Our target is an MpsC domain-containing protein from Bacillales, annotated as part of a Na+-translocating membrane potential-generating system. The site is a mostly helical surface, where hydrophobic side chains lie among charged ones and short loops offer exposed backbone.

Here is the target sequence, which may be a single domain of the protein: MNTIDTHTKEQQFSNLVRSYRKEYVGKGPNSIRVSFKDNWAIAHMTGVLSKVESFYLNDKRNESMLHYTRTEKIKQMYKEIDVNEMESLVGAKFVKLFTDIDLNDDEVISIFVFDKSIE

And here is our starting design, an 88-residue minibinder: GIDEELRYLLKRLLRFFALARNAEGPQQREHLAVLFDIVTIVNKVEDADDGAAVLAKHLPELQALIAKFQPLGAELEEDMRRRGRKPR

The binder's first helix lies along target Val52, Phe55 and Tyr56 and reaches toward Met65. Its second helix runs from target Tyr68 and Lys73 to the loops around Gly26 and Ser50. All the structures and binding outcomes we discuss are computed rather than measured. We compare each variant with the best design so far, which we call the template.

We begin with Leu10Thr, in the first helix, where the leucine touches target Val52 and makes a backbone hydrogen bond to Tyr56. Predicted affinity rises, and this variant becomes the template. The threonine keeps that bond and rests against target Phe55 and Tyr56. A side chain that branches close to the backbone may fit better beside these rings.

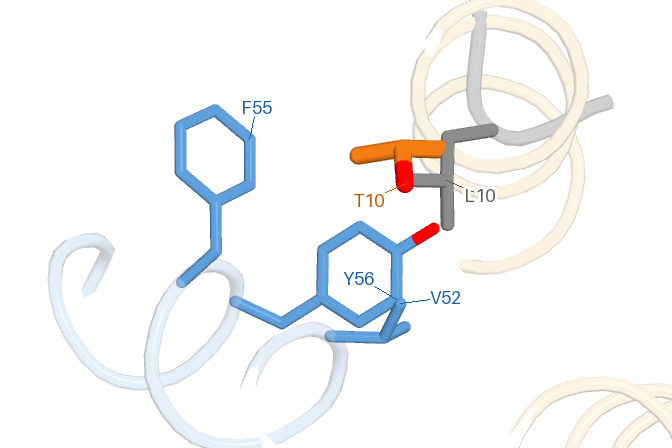
Leu10Thr beside target Val52, Phe55 and Tyr56, with the old side chain in gray, the new one in orange and target residues in blue. The close-ups each come from a single predicted structure, whose polar contacts are dashed; the discussion ignores those that don't recur across predictions.

Lys68Glu reverses a charge in the binder's third helix, at a position with no steady target contact. The prediction is essentially unchanged, so the lysine stays. The glutamate finds no partner either, which probably explains the indifference.

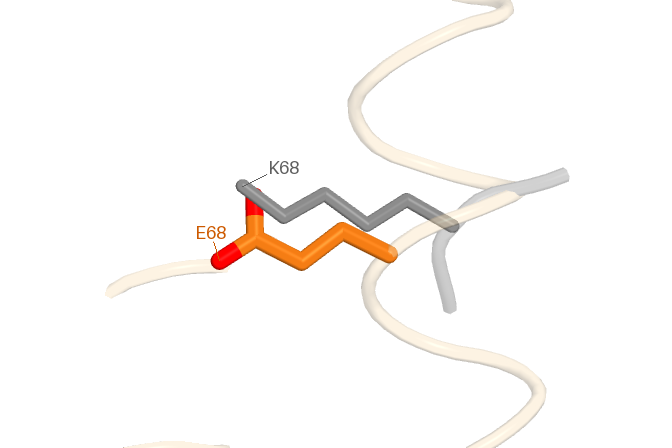
Lys68Glu, with no target residue near enough to draw.

Back in the first helix, Leu13Val and Leu14Ala come together. Both leucines touch target Tyr56, and the second also meets Phe55. The pair comes out ahead in the prediction and joins the template. Both new residues still reach Tyr56, although position 14 lets go of Phe55 and binder Thr10 loses its backbone hydrogen bond. Less bulk may let the helix settle more comfortably, but we cannot credit either substitution alone.

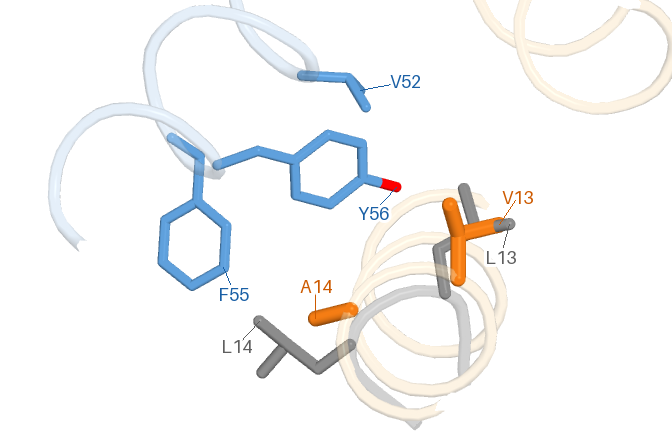
Leu13Val and Leu14Ala, with target Val52, Phe55 and Tyr56.

Now to the second helix and Glu46Tyr. The glutamate lies against target Ser50 and Lys51 and hydrogen bonds to the backbone of Lys51 and Val52. Predicted affinity falls sharply, and we keep the glutamate. The tyrosine touches only Val52, without those bonds, and binder Arg29 leaves target Tyr68, though binder Thr10 regains its backbone bond. A carboxylate suits the exposed backbone NH groups at the start of a helix, a job the ring probably cannot do.

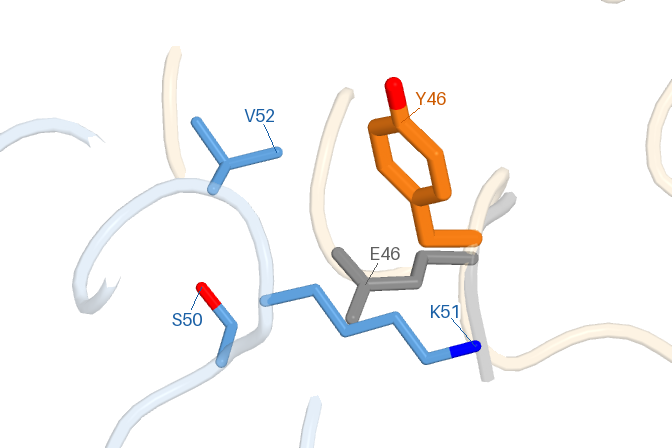
Glu46Tyr, with target Ser50, Lys51 and Val52.

The next trial combines Glu46Asp, at that same backbone-binding position, with Asp47Ile, whose aspartate only grazes target Lys22, Gly26 and Lys27. The predicted effect is negative, and neither is kept. Asp46 just brushes target Lys51, and Ile47 hardly meets Lys22 and Gly26. Aspartate preserves the charge but seems too short for the hydrogen bonds, although the isoleucine may share the blame.

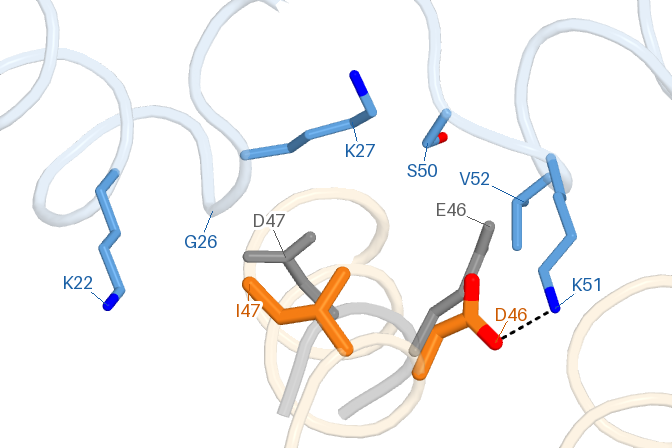
Glu46Asp and Asp47Ile, with target Lys22, Gly26, Lys27, Ser50, Lys51 and Val52.

Leu9His changes a first-helix residue that has no lasting contact with the target. This variant is expected to be a much weaker binder, so the template stands. The histidine makes no steady contact either, and binder Glu46 slips away from target Ser50. The contacts do not explain so large an effect; perhaps the leucine supports the binder's own fold.

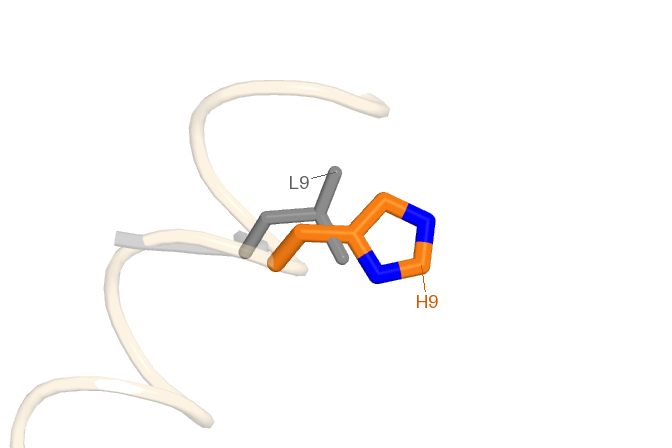
Leu9His, with no target residue in drawing range.

With Asn43Gln we lengthen a second-helix side chain that touches target Gly26 and hydrogen bonds to Ser50 and the backbone of Val25. It comes out far behind in the prediction and is set aside. Yet the glutamine keeps all those interactions, and the only contact lost is between binder Val39 and target Glu53. The cause is unclear, though accommodating an extra methylene may push the helix out of position.

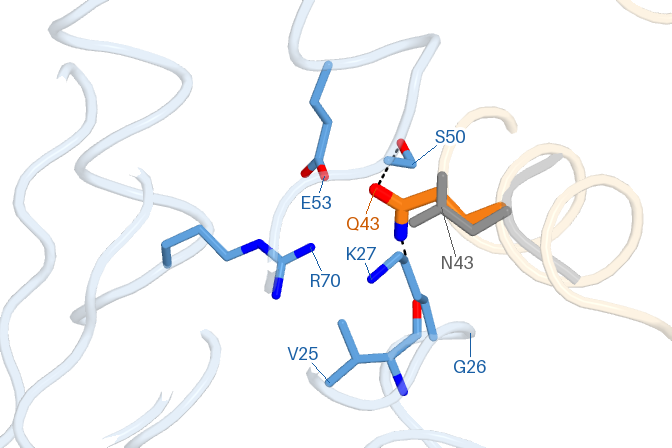
Asn43Gln among target Val25, Gly26, Lys27, Ser50, Glu53 and Arg70.

One turn away, Val39Glu replaces the valine that leans on target Glu53. Predicted affinity stays about level, and the valine remains. The new glutamate touches and hydrogen bonds to target Tyr56, but sits near the like charge of Glu53. Other contacts come and go, and binder Glu46 loses its bond to target Val52. The gains and losses plausibly cancel.

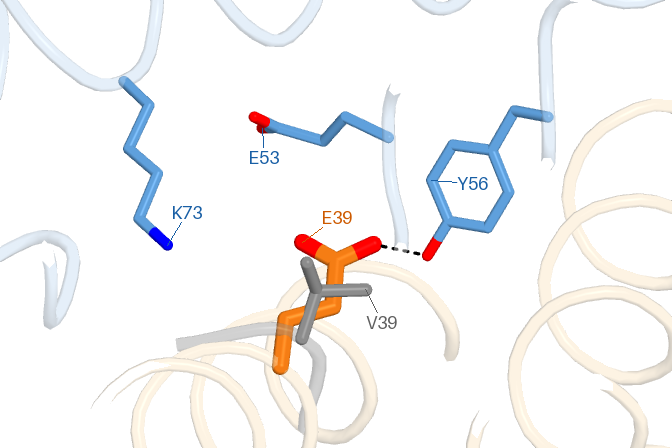
Val39Glu, with target Glu53, Tyr56 and Lys73.

His31Met, also in the second helix, replaces a residue with no steady partner on the target. The substitution is predicted to strengthen binding, and we carry it forward. The methionine has no such partner either, but binder Phe36 now reaches target Ile74, while binder Phe17 leaves target Asn62. The benefit is presumably indirect, perhaps because methionine favors a helix more than histidine does.

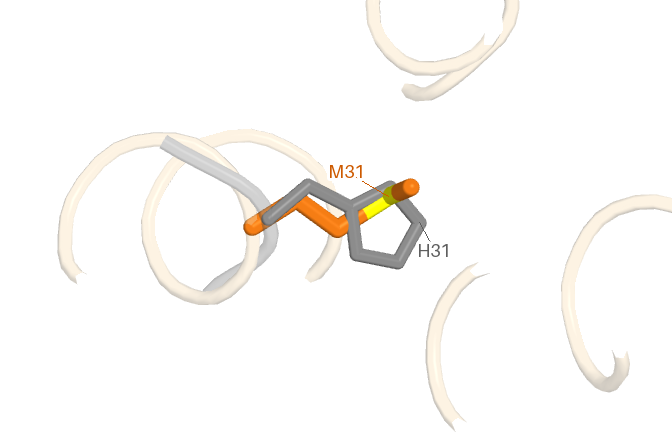
His31Met, with no target residue close enough to show.

Lys11Arg exchanges one positive side chain for another at a first-helix position that does not consistently touch the target. The predicted effect is neutral, and we keep the lysine. The arginine adds no contact, so the target probably sees little difference.

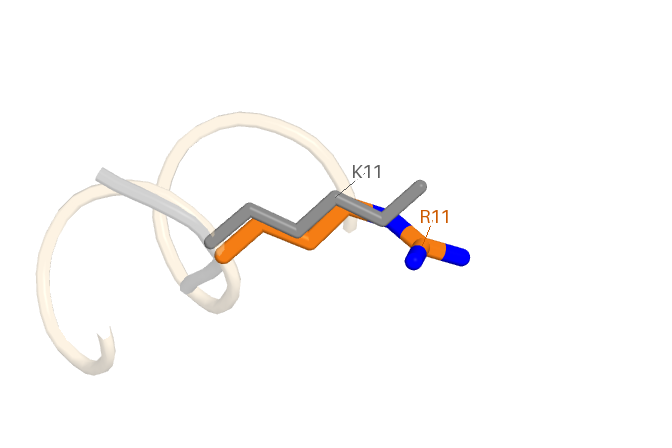
Lys11Arg, with no target residue near enough to appear.

Next we take Arg21Glu and Phe36Asp together. In the first helix, Arg21 forms a salt bridge with target Asp59, hydrogen bonds to Asn62, and lies against Met65 and the like-charged Arg61. In the second, Phe36 covers target Thr69, Lys73 and Ile74. The predicted effect is strongly negative, and the pair is dropped. Glu21 still touches Arg61 and Met65 but loses the salt bridge and hydrogen bond. Asp36 gives up Ile74 and gains salt bridges to target Arg70 and Lys73. These apparently cannot repay the losses, though this trial does not separate the two substitutions.

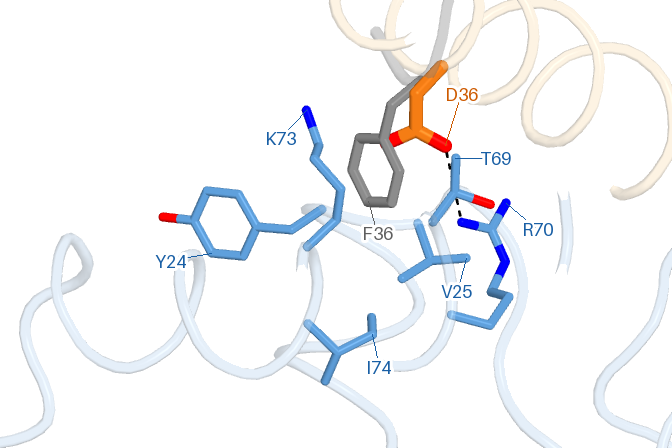
Phe36Asp among target Tyr24, Val25, Thr69, Arg70, Lys73 and Ile74.

Ala33Leu enlarges a second-helix residue that only skims target Lys73. Predicted affinity falls, so the alanine stays. The leucine makes fuller contact with Lys73, and binder Phe17 picks up target Leu66. Added contacts do not explain a loss, but there may be little room here for a larger side chain.

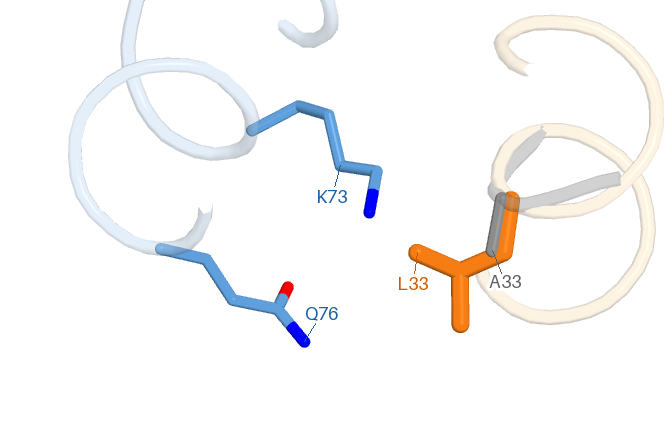
Ala33Leu, with target Lys73 and Gln76.

Arg21Val changes only the binder arginine that bonds to target Asp59 and Asn62. It is predicted to weaken binding greatly and is not kept. Like the glutamate before it, valine retains contact with target Arg61 and Met65 while losing the polar bonds. That suggests the arginine's value lies in its long reach and its charged, hydrogen-bonding tip.

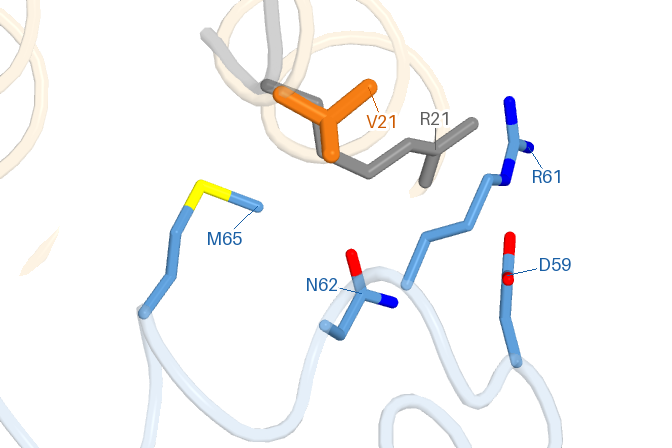
Arg21Val, with target Asp59, Arg61, Asn62 and Met65.

Phe36Gln and Asp47Glu share the next trial, both in the second helix. The phenylalanine rests on target Thr69, Lys73 and Ile74, while the aspartate brushes Gly26 and Lys27. The prediction hardly moves, and the template stands. Gln36 only grazes target Glu53 and Thr69, Glu47 settles against Lys27, and binder Glu46 loses its bond to target Val52. Either the ring is dispensable or the longer acid makes up for it.

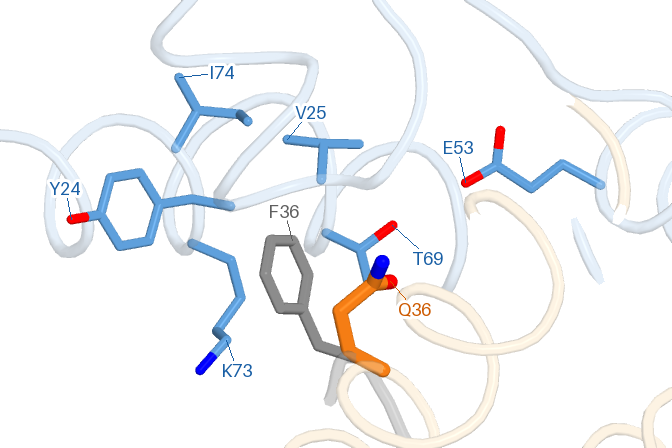
Phe36Gln among target Tyr24, Val25, Glu53, Thr69, Lys73 and Ile74.

We return to the first helix with Thr10Ile. In the current template, the threonine touches target Val52 and Phe55. The two come out about even in the prediction, and threonine stays. Isoleucine keeps those neighbors and adds target Tyr56, with a backbone hydrogen bond. Both residues branch at the beta carbon, unlike the original leucine, so shape may matter more here than the hydroxyl.

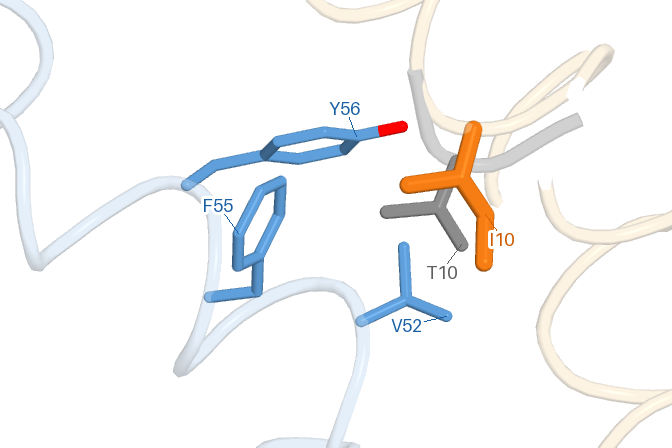
Thr10Ile, with target Val52, Phe55 and Tyr56.

Val13Ala trims a nearby binder residue that sits against target Tyr56. Predicted affinity is much the same, so we retain the valine. The alanine scarcely reaches the ring, but binder Thr10 recovers its contact and backbone bond with that tyrosine, which may compensate.

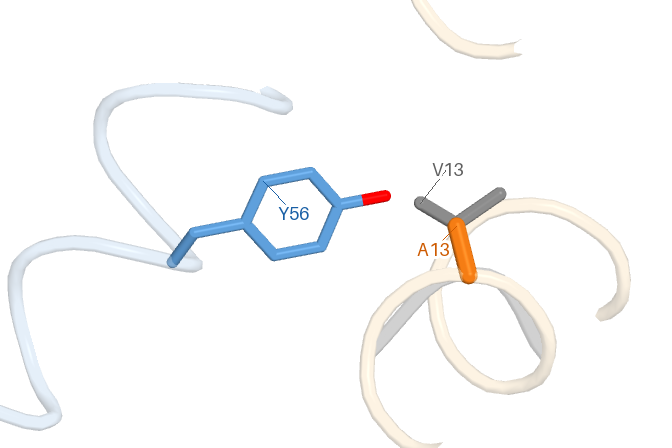
Val13Ala beside target Tyr56.

Val42Leu extends a second-helix side chain that touches target Val52. The predicted effect is positive, and leucine enters the template. It meets the same valine, while binder Thr10 regains its contact and backbone bond with target Tyr56 and binder Lys11 reaches target Phe55. The longer hydrophobic side chain may fill the space better and help seat the first helix.

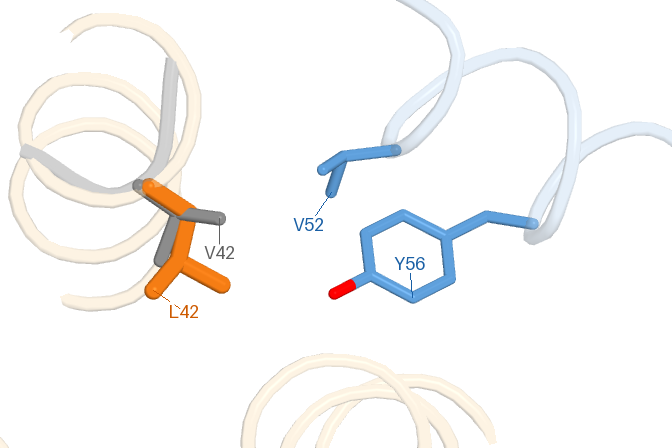
Val42Leu, with target Val52 and Tyr56.

Phe17Gln replaces a first-helix ring that spans target Tyr56, Met65 and Leu66. The variant is expected to be a weaker binder, and we leave it aside. Glutamine holds on to Tyr56 alone, probably because a slim polar side chain cannot cover this hydrophobic patch.

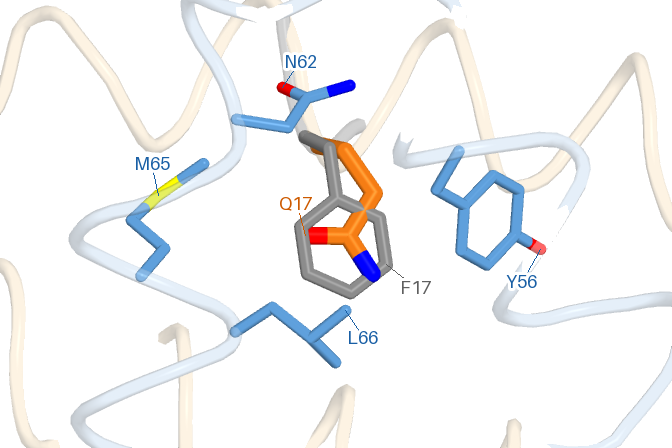
Phe17Gln, with target Tyr56, Asn62, Met65 and Leu66.

Phe17Ala changes that same ring, this time alongside Ala33Asp, where the alanine lightly touches target Lys73. The pair comes out behind in the prediction, and neither is adopted. Asp33 gains a salt bridge to Lys73, but Ala17 loses target Met65 and Leu66, and binder Thr10 and Ala14 part from target Tyr56. Losing the ring is a likely cause, though enlarging position 33 may also carry a cost.

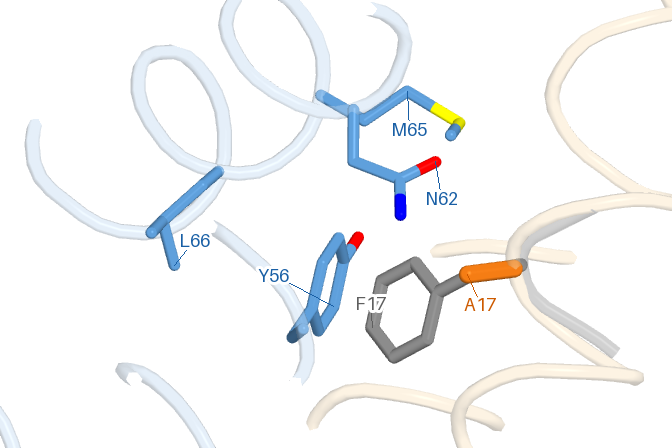
Phe17Ala, with target Tyr56, Asn62, Met65 and Leu66.

The best design in the series therefore carries Leu10Thr, Leu13Val, Leu14Ala, His31Met and Val42Leu. It comes out far ahead of the start in the prediction, and its interface is modelled with confidence.

Its sequence is: GIDEELRYLTKRVARFFALARNAEGPQQREMLAVLFDIVTILNKVEDADDGAAVLAKHLPELQALIAKFQPLGAELEEDMRRRGRKPR

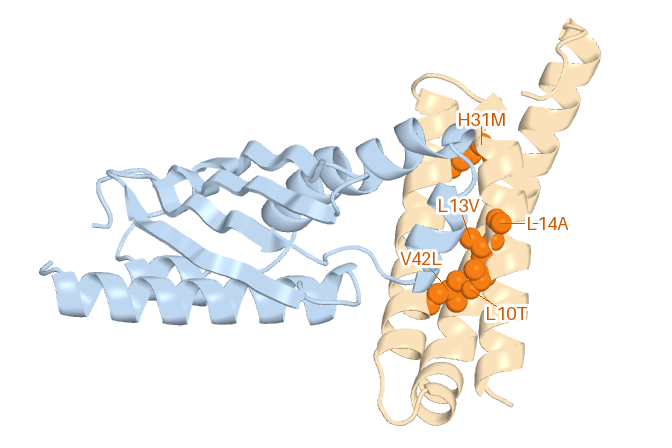
The final complex, with the target in pale blue, the binder in pale orange and the side chains that differ from the start as orange spheres.

So what does this target want from a binder? The predictions favor polar side chains with the right reach. Binder Arg21 engages target Asp59 and Asn62, binder Asn43 links target Ser50 to the backbone of Val25, and binder Glu46 holds the backbone of target Lys51 and Val52. Every variant that alters one of these has lower predicted affinity, even when the chemistry is conserved.

Around target Val52, Phe55 and Tyr56, the predictions favor a beta-branched residue at binder position 10, small side chains at 13 and 14 taken together, and leucine at 42. They also favor a large hydrophobic ring at binder position 17, bridging to target Met65 and Leu66. Binder positions 36 and 39 appear more forgiving, although 36 changes only alongside another position. Away from direct contact, leucine at 9 and methionine at 31 are each preferred to histidine.

The things to avoid, by these predictions, are resizing the binder's polar anchors, removing its ring at 17 and enlarging its alanine at 33, even when the change offers a new contact or salt bridge in return.